Q: The target is a DUF397 domain-containing protein from Nocardia, or possibly one domain of it: MSEAQISGETSWFKSSFSRDAATCVEVRFTRTTVLIRDSKYFHNPANPPAAQPIITIPIESWTRFLDLVLGQDVSAPGLPAVRVHPDGGATLTAENGTALTYTPAEWVAYTSGVRVGEFAAA

The starting design is a 63-residue minibinder: NLERMLRIVEMLLRIVQYLFRRALRRGNDELAEFLQRIIRMLARMKYELAEQIEEERRRQRAQ

The two are predicted to dock like this:
Amino acid sequence: MSEAQISGETSWFKSSFSRDAATCVEVRFTRTTVLIRDSKYFHNPANPPAAQPIITIPIESWTRFLDLVLGQDVSAPGLPAVRVHPDGGATLTAENGTALTYTPAEWVAYTSGVRVGEFAAA
Amino acid sequence: NLERMLRIVEMLLRIVQYLFRRALRRGNDELAEFLQRIIRMLARMKYELAEQIEEERRRQRAQ
């Protein structure tokens, strides 16, 4: 077990199409998983950092998840469900019930980054 | 030549993505972070080149 943190990870990052770091989809790669969070969680300083909802996806499944995000309507075990709302926002729901809801602007910025390859991990 | 530049950027992107996954597997966090920043830069270059190619094609068709 590592002493301080798990090796093999990156910082949290967002799409280059996001104009505002405070309202965006954020992603972080680890050795075995990809983590997704909502930067809006920190808008309320009363929100405890340890309780932040985070969706995890096995790194081997990440490319398939990105295909799902781009509008391929394919469900697969272990992948979060993606529900695009009528207004263009989206809700991600993991199998364990963890959910992240994004505005249209956040979702458009994220999917634009996905389309150009910013979130690809091979 | 914009098309040649795009092919080079796409090739570089594939190479860097492979190295990124390898750095993650090996626990080299500094290299992984650096390579991820390079992936983002190359992805933006790819997008911008593709847009320029399409704009040039539209201009040629309008003439």
């Amino acid at each position: 077990m590592s002493e301080a943190q798990i090796s093999g990870e990156t910082s949290w990052f967002k799409s280059s199409f996001s104009r505002d770091a405070a309202t965006c989809v954020e992603v972080r790669f680890t050795r075995t998983t990809v983590l997704i969070r909502d930067s809006k969680y920190f808008h309320n300083p009363a929100n405890p950092p340890a309780a932040q909802p985070i969706i995890t996806i096995p790194i081997e499944s990440w490319t398939r998840f990105l295909d799902l995000v781009l509008g391929q309507d394919v469900s697969a075990p272990g992948l979060p469900a993606v529900r695009v709302h009528p207004d263009g926002g989206a809700t991600l729901t993991a199998e364990n019930g963890t959910a992240l809801t994004y505005t249209p602007a956040e979702w458009v910025a994220y999917t634009s980054g996905v389309r150009v390859g910013e979130f690809a991990a091979a | 030549n914009l098309e040649r530049m795009l092919r080079i950027v796409e090739m570089l992107l594939r190479i860097v993505q492979y190295l990124f996954r390898r750095a993650l597997r090996r626990g080299n966090d500094e290299l992984a972070e650096f390579l991820q920043r390079i992936i983002r830069m190359l992805a933006r270059m790819k997008y911008e080149l593709a847009e320029q190619i399409e704009e040039e094609r539209r201009r040629q068709r309008a003439q």

Where do they meet?

A: The binder lays two helices against a site made mostly of loops. Its first helix brings F20, R21 and L24 to a patch including the target's F29, I59 and A121. Its second runs past the target's S7 to K14 and on to V116, G117 and E118. Every verdict on binding comes from a prediction, and the structures too are computed rather than measured. Each step makes swaps in the parent, meaning the best design so far.

Q: After K46R, does the binder hold the target more or less avidly?

A: Apparently neither; predicted binding looks unchanged. The binder's K46 only grazes the target's V116, while arginine hydrogen-bonds to that residue's backbone. A bond exposed to water often earns little, which may be the case here. The parent stays.

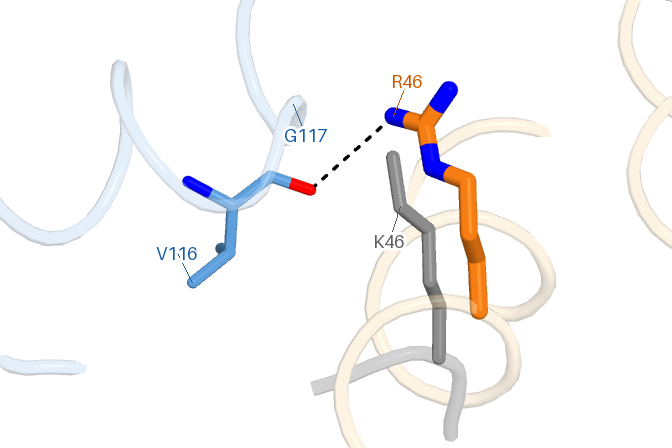
K46R near the target's V116 and G117, with the old side chain gray, the new one orange and target residues blue. These views use one predicted model apiece and draw its polar contacts as dashes; the text goes by what most predictions agree on, which may be fewer bonds.

Q: Do L24S and R25Q together bring about stronger binding?

A: No, predicted binding weakens sharply, and the pair is dropped. In the parent, L24 rests against the target's G8, E9 and F29, while R25 just brushes its R31. The variant has no reliable pose to inspect. Losing leucine's greasy cover over F29 is a plausible cause, but the swaps are not separated.

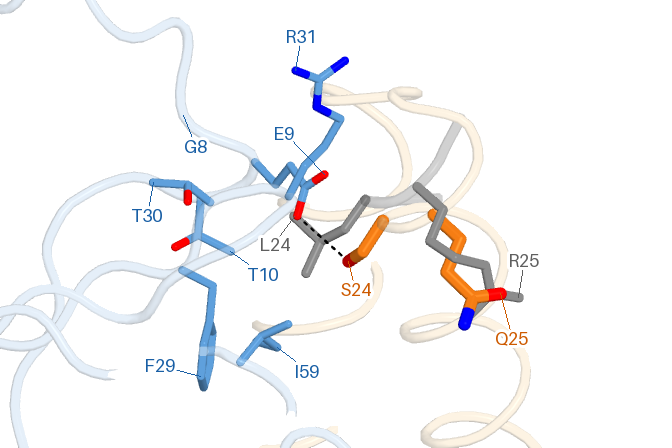
L24S and R25Q among the target's G8, E9, F29 and R31.

Q: Does a variant with Q17K and I39V gain or lose affinity?

A: Neither; predicted affinity is conserved, and the parent stands. Lysine lies against the target's A122 as glutamine does. I39 skims the target's G117, E118 and A120, and the shorter valine skims only A120, so little appears to be at stake.

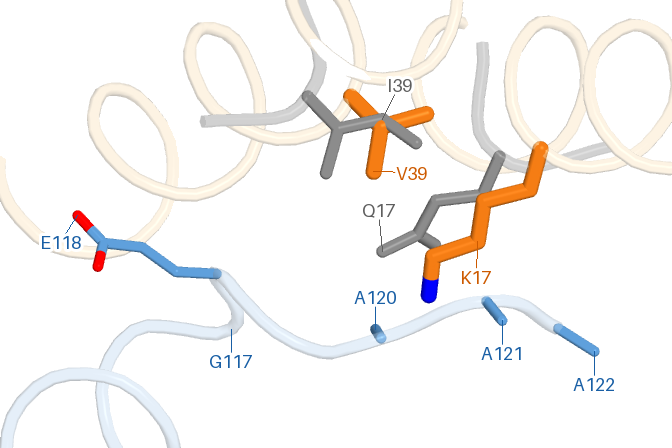
Q17K and I39V beside the target's G117, E118, A120 and A122.

Q: I'm curious whether R21S with R40Q leaves the target bound more firmly.

A: Yes, more firmly in the model, and this becomes the parent. Serine gives up R21's packing against the target's I59, A121 and A122 for a hydrogen bond to the A121 backbone. Q40 keeps arginine's contact with the target's F13 and its bond to the K14 backbone, while also touching S16 and hydrogen-bonding to E118. Glutamine's amide both donates and accepts hydrogen bonds, which may suit this polar spot, though this step alone cannot assign credit.

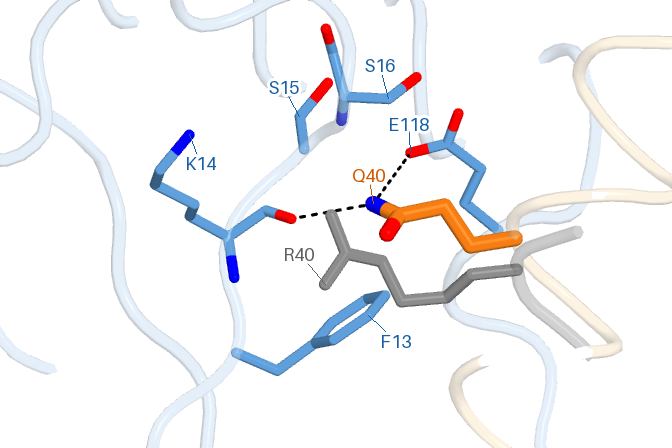
R40Q with the target's F13, K14, S16 and E118.

Q: Before I put R44I on the order sheet, does it hurt binding?

A: No, it is predicted to be essentially neutral, and is not kept. Isoleucine still sits against the target's S16 and F17 but cannot make arginine's hydrogen bond to S16. That bond seems dispensable while the packing remains.

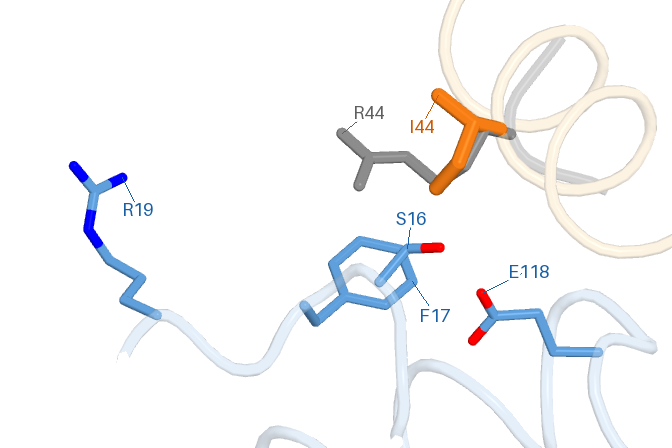
R44I next to the target's S16 and F17.

Q: If S21R were the only difference from the parent, would binding remain the same?

A: Yes, it is expected to stay about the same, so S21 remains. The restored arginine trades the bond to the target's A121 backbone for contact with I59. Since undoing R21S costs nothing evident, R40Q probably accounts for the earlier gain.

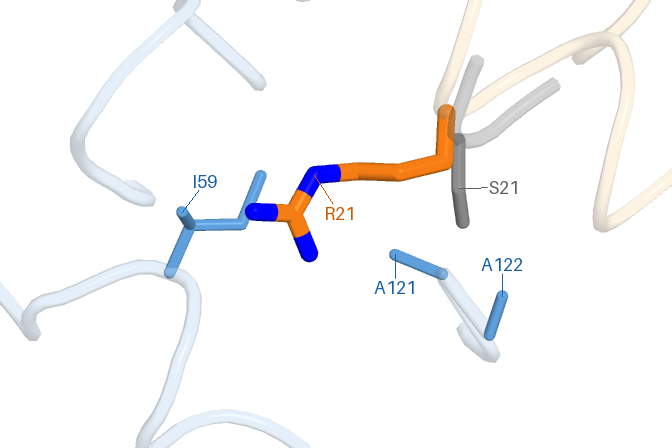
S21R near the target's I59, A121 and A122.

Q: With D29E and R37F, is the target held more or less avidly?

A: Apparently neither, by the prediction, and the parent is retained. D29 nestles against the target's S7, G8 and E9, bonding to the backbone of the latter two. The longer glutamate leaves that loop and only grazes the target's R28. Binder position 37 has no lasting contact either way. New contacts elsewhere, such as the binder's Q36 bonding to the target's E118 backbone, may compensate.

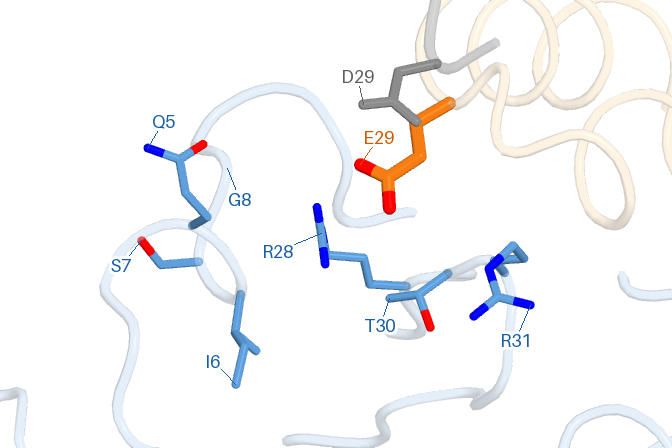
D29E with the target's S7, G8 and R28.

Q: Does D29E paired with L24M strengthen binding?

A: No, modelled binding weakens, and both are discarded. Methionine touches the target's F29 as leucine does. E29 again leaves the loop, now forming a salt bridge with the target's R28, and the binder's S21 and E33 lose hydrogen bonds. Because D29E is tolerated alongside R37F, suspicion falls on flexible methionine fitting less well than branched leucine, but L24M is not tested alone.

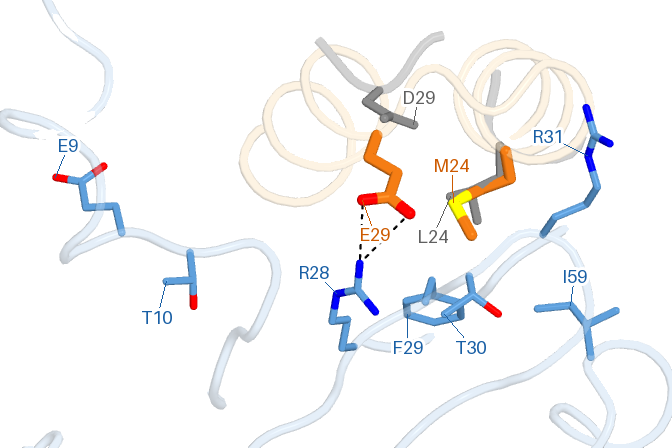
D29E and L24M around the target's E9, R28 and F29.

Q: Does the F34V variant gain or lose affinity?

A: Neither; computed affinity holds, and the parent is unchanged. Neither side chain stays in touch with the target. The binder's D29 loses its bonds to the target's G8 and E9 backbone, another hint that they are not essential.

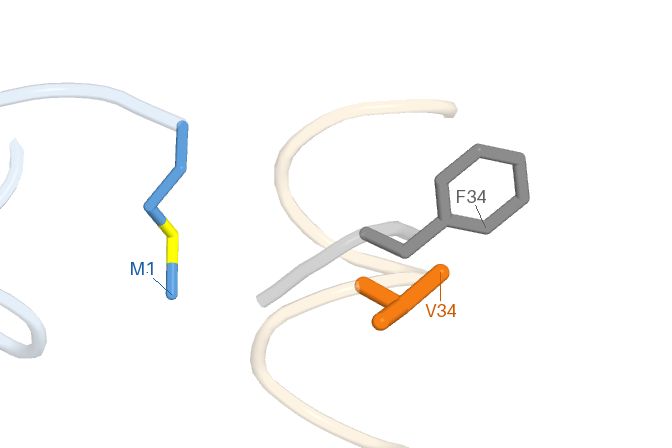
F34V with the target's M1.

Q: Does R25K leave the target bound more firmly?

A: No, just as firmly in the prediction, so R25 stays. Both side chains are long and positive, and both merely brush the target's R31, so there is little to change.

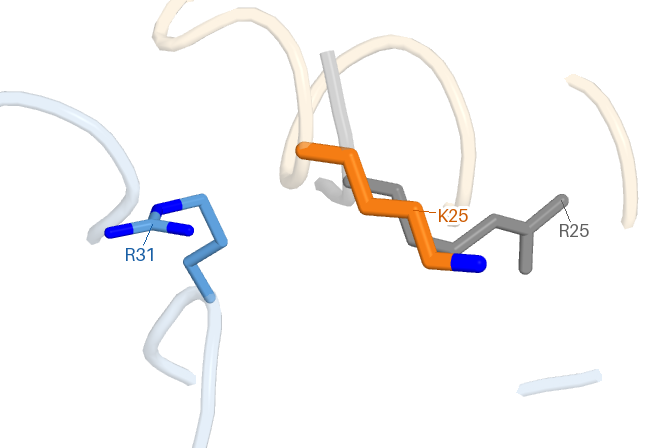
R25K beside the target's R31.

Q: Would ordering E33I cost me any binding?

A: No, it is modelled as essentially neutral, and is not adopted. E33 hydrogen-bonds to the side chain and backbone of the target's S11, whereas isoleucine simply leans on that serine. Nonpolar contact seems an adequate substitute here.

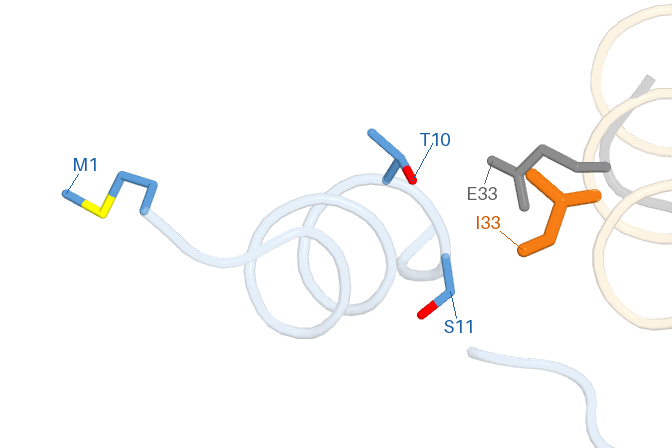
E33I near the target's T10 and S11.

Q: If I39L and A43D were the only differences, would binding remain the same?

A: No, it is predicted to fall steeply, and the pair is rejected. In the parent, I39 touches the target's E118, and little A43 fits against its V116, G117 and E118. No trustworthy pose emerges for the variant. Aspartate would probably crowd that spot and put a negative charge beside E118, though I39L may share the blame.

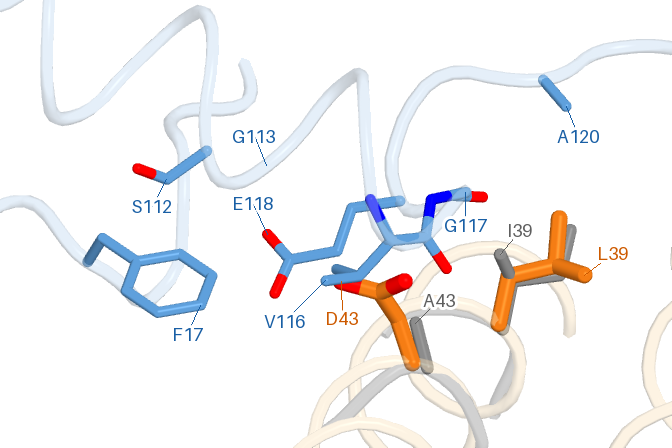
A43D and I39L laid onto the parent's pose, by the target's V116, G117 and E118.

Q: After Y18V, is binding more or less avid?

A: Apparently neither; the computed result is about level, and the parent stays. Tyrosine and valine both make only glancing contact with the target's A122, so the ring seems to contribute little.

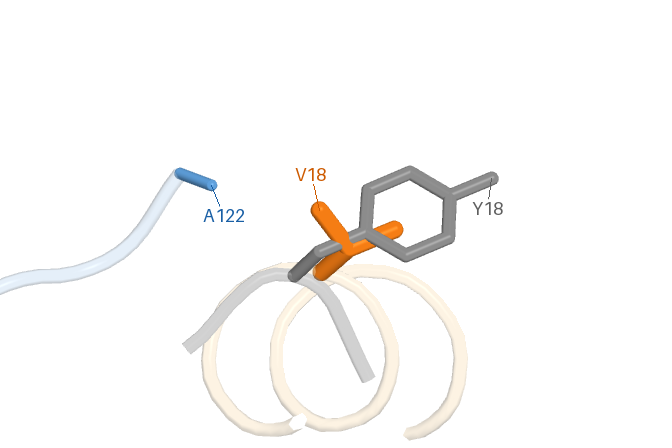
Y18V near the target's A122.

Q: Does L12E bring about stronger binding?

A: Yes, stronger binding is predicted, and this is the new parent. Neither leucine nor glutamate here keeps any contact with the target. Elsewhere, the binder's E33 gains packing against the target's S11, while its S21 and R44 lose hydrogen bonds. These contacts do not explain the gain.

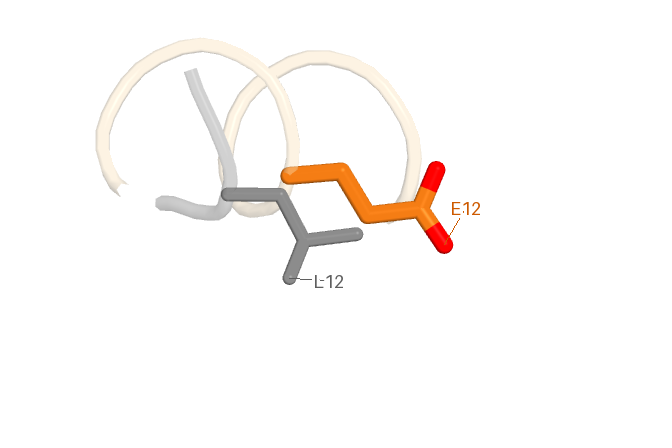
L12E, with no target residue close enough to be drawn.

Q: Does a variant carrying F20V and R25V gain or lose affinity?

A: It loses a great deal of predicted affinity and is set aside. F20 lies against the target's F29 and A121, and valine reaches neither. V25 does settle against the target's R31, which arginine only brushes, but the binder's Q17 and S21 lose backbone bonds to the target's G117 and A122. The missing aromatic ring is the likelier cause, although the swaps come together.

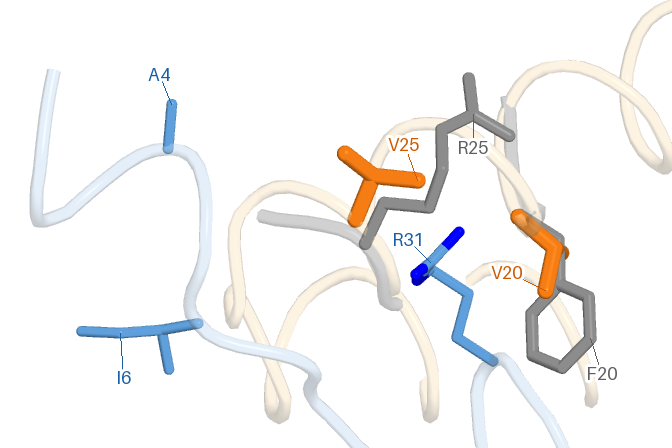
F20V and R25V with the old binder laid onto the new pose, near the target's A4, I6 and R31.

Q: I wonder whether E30R with I39V leaves the target bound more firmly.

A: Yes, more firmly according to the model, and both carry forward. Binder position 30 makes no sustained contact before or after, and V39 touches the target's E118 as isoleucine does. The binder's R44 regains a bond to the target's S16. Reversing a charge could suit the nearby acidic stretch of the target, but that is conjecture, and neither swap is isolated.

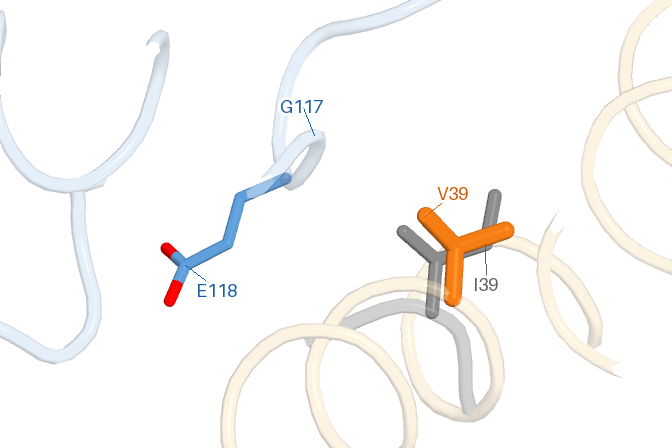
I39V beside the target's G117 and E118.

Q: Before R44Q goes on the order sheet, does it hurt binding?

A: No, it is predicted to help, and it joins the parent. R44 hydrogen-bonds to the target's S16 and lies against F17. Glutamine packs against both and hydrogen-bonds to the target's E118, while the binder's R25 gains a bond to the target's A122 backbone. Isoleucine offers similar packing with no gain in the earlier step, so the added link to E118 may be what counts.

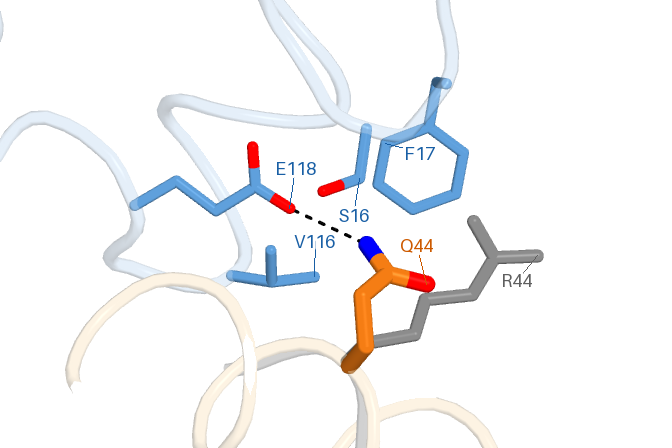
R44Q with the target's S16, F17 and E118.

Q: With only Q40R and Q60L changed, would binding remain the same?

A: No, it is expected to decrease, so the parent stands. R40 keeps the bond to the target's K14 backbone and adds one to S16, but loses glutamine's packing against F13. The binder's R25 also loses its bond to the target's A122. Binder position 60 is out of steady contact either way. This fits the earlier evidence for Q40, though an effect of Q60L cannot be excluded.

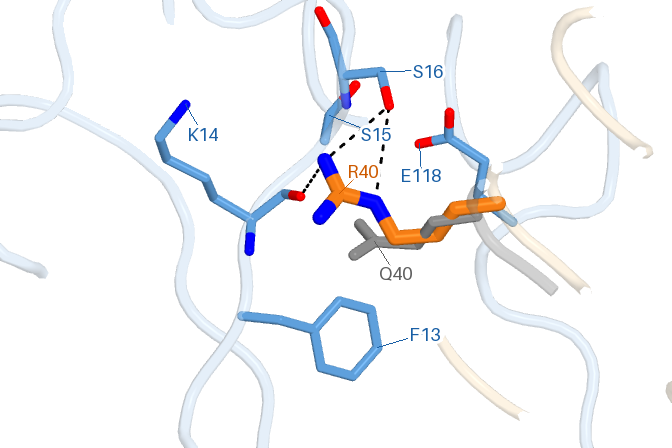
Q40R among the target's F13, K14, S16 and E118.

Q: After M5Q, does the binder hold on more or less avidly?

A: Apparently neither; modelled binding looks unchanged, and the swap is not kept. Neither side chain makes lasting contact with the target.

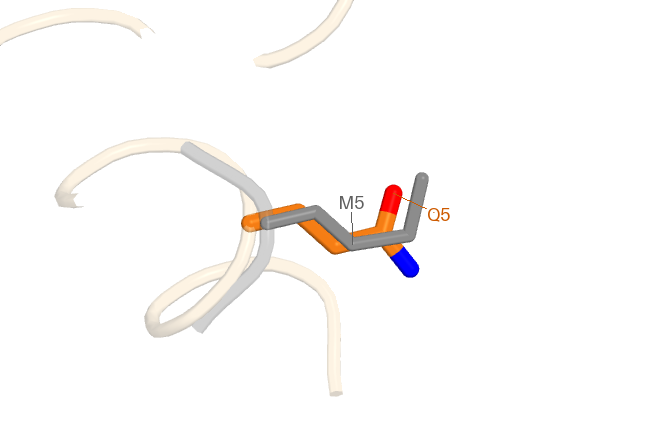
M5Q, with no target residue near enough to be drawn.

Q: Which design comes out best overall?

A: The one carrying L12E, R21S, E30R, I39V, R40Q and R44Q, predicted to bind far better than the start, with a confidently modelled interface: NLERMLRIVEMELRIVQYLFSRALRRGNDRLAEFLQRIVQMLAQMKYELAEQIEEERRRQRAQ

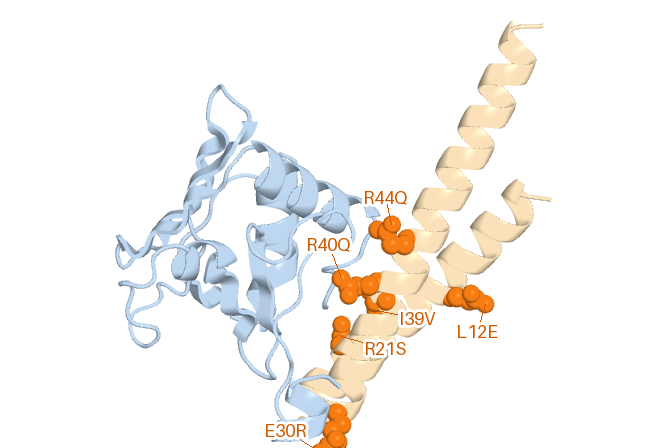
The whole final complex, with the target pale blue, the binder pale orange and side chains that differ from the start as orange spheres.

Q: What does this target want from a binder?

A: The predictions favor nonpolar cover for the target's F29, with an aromatic F20 and a branched L24 on the binder's first helix. On the second, they favor glutamine at 40, linking the target's F13, K14 and E118, and glutamine at 44, against its S16 and F17 and bonded to E118. Between them, a small, uncharged A43 fits against the target's V116 and E118. The binder's Q36 and Y47 also line the interface, but are never varied.

Binder positions 21, 33 and 46 tolerate the alternatives tried, so an extra hydrogen bond is no guarantee of a gain. The favored design also has E12 and R30, for reasons its contacts leave unclear. The predictions argue against shrinking F20, replacing L24, putting an acid at 43 or returning arginine to 40, though each warning rests on paired swaps.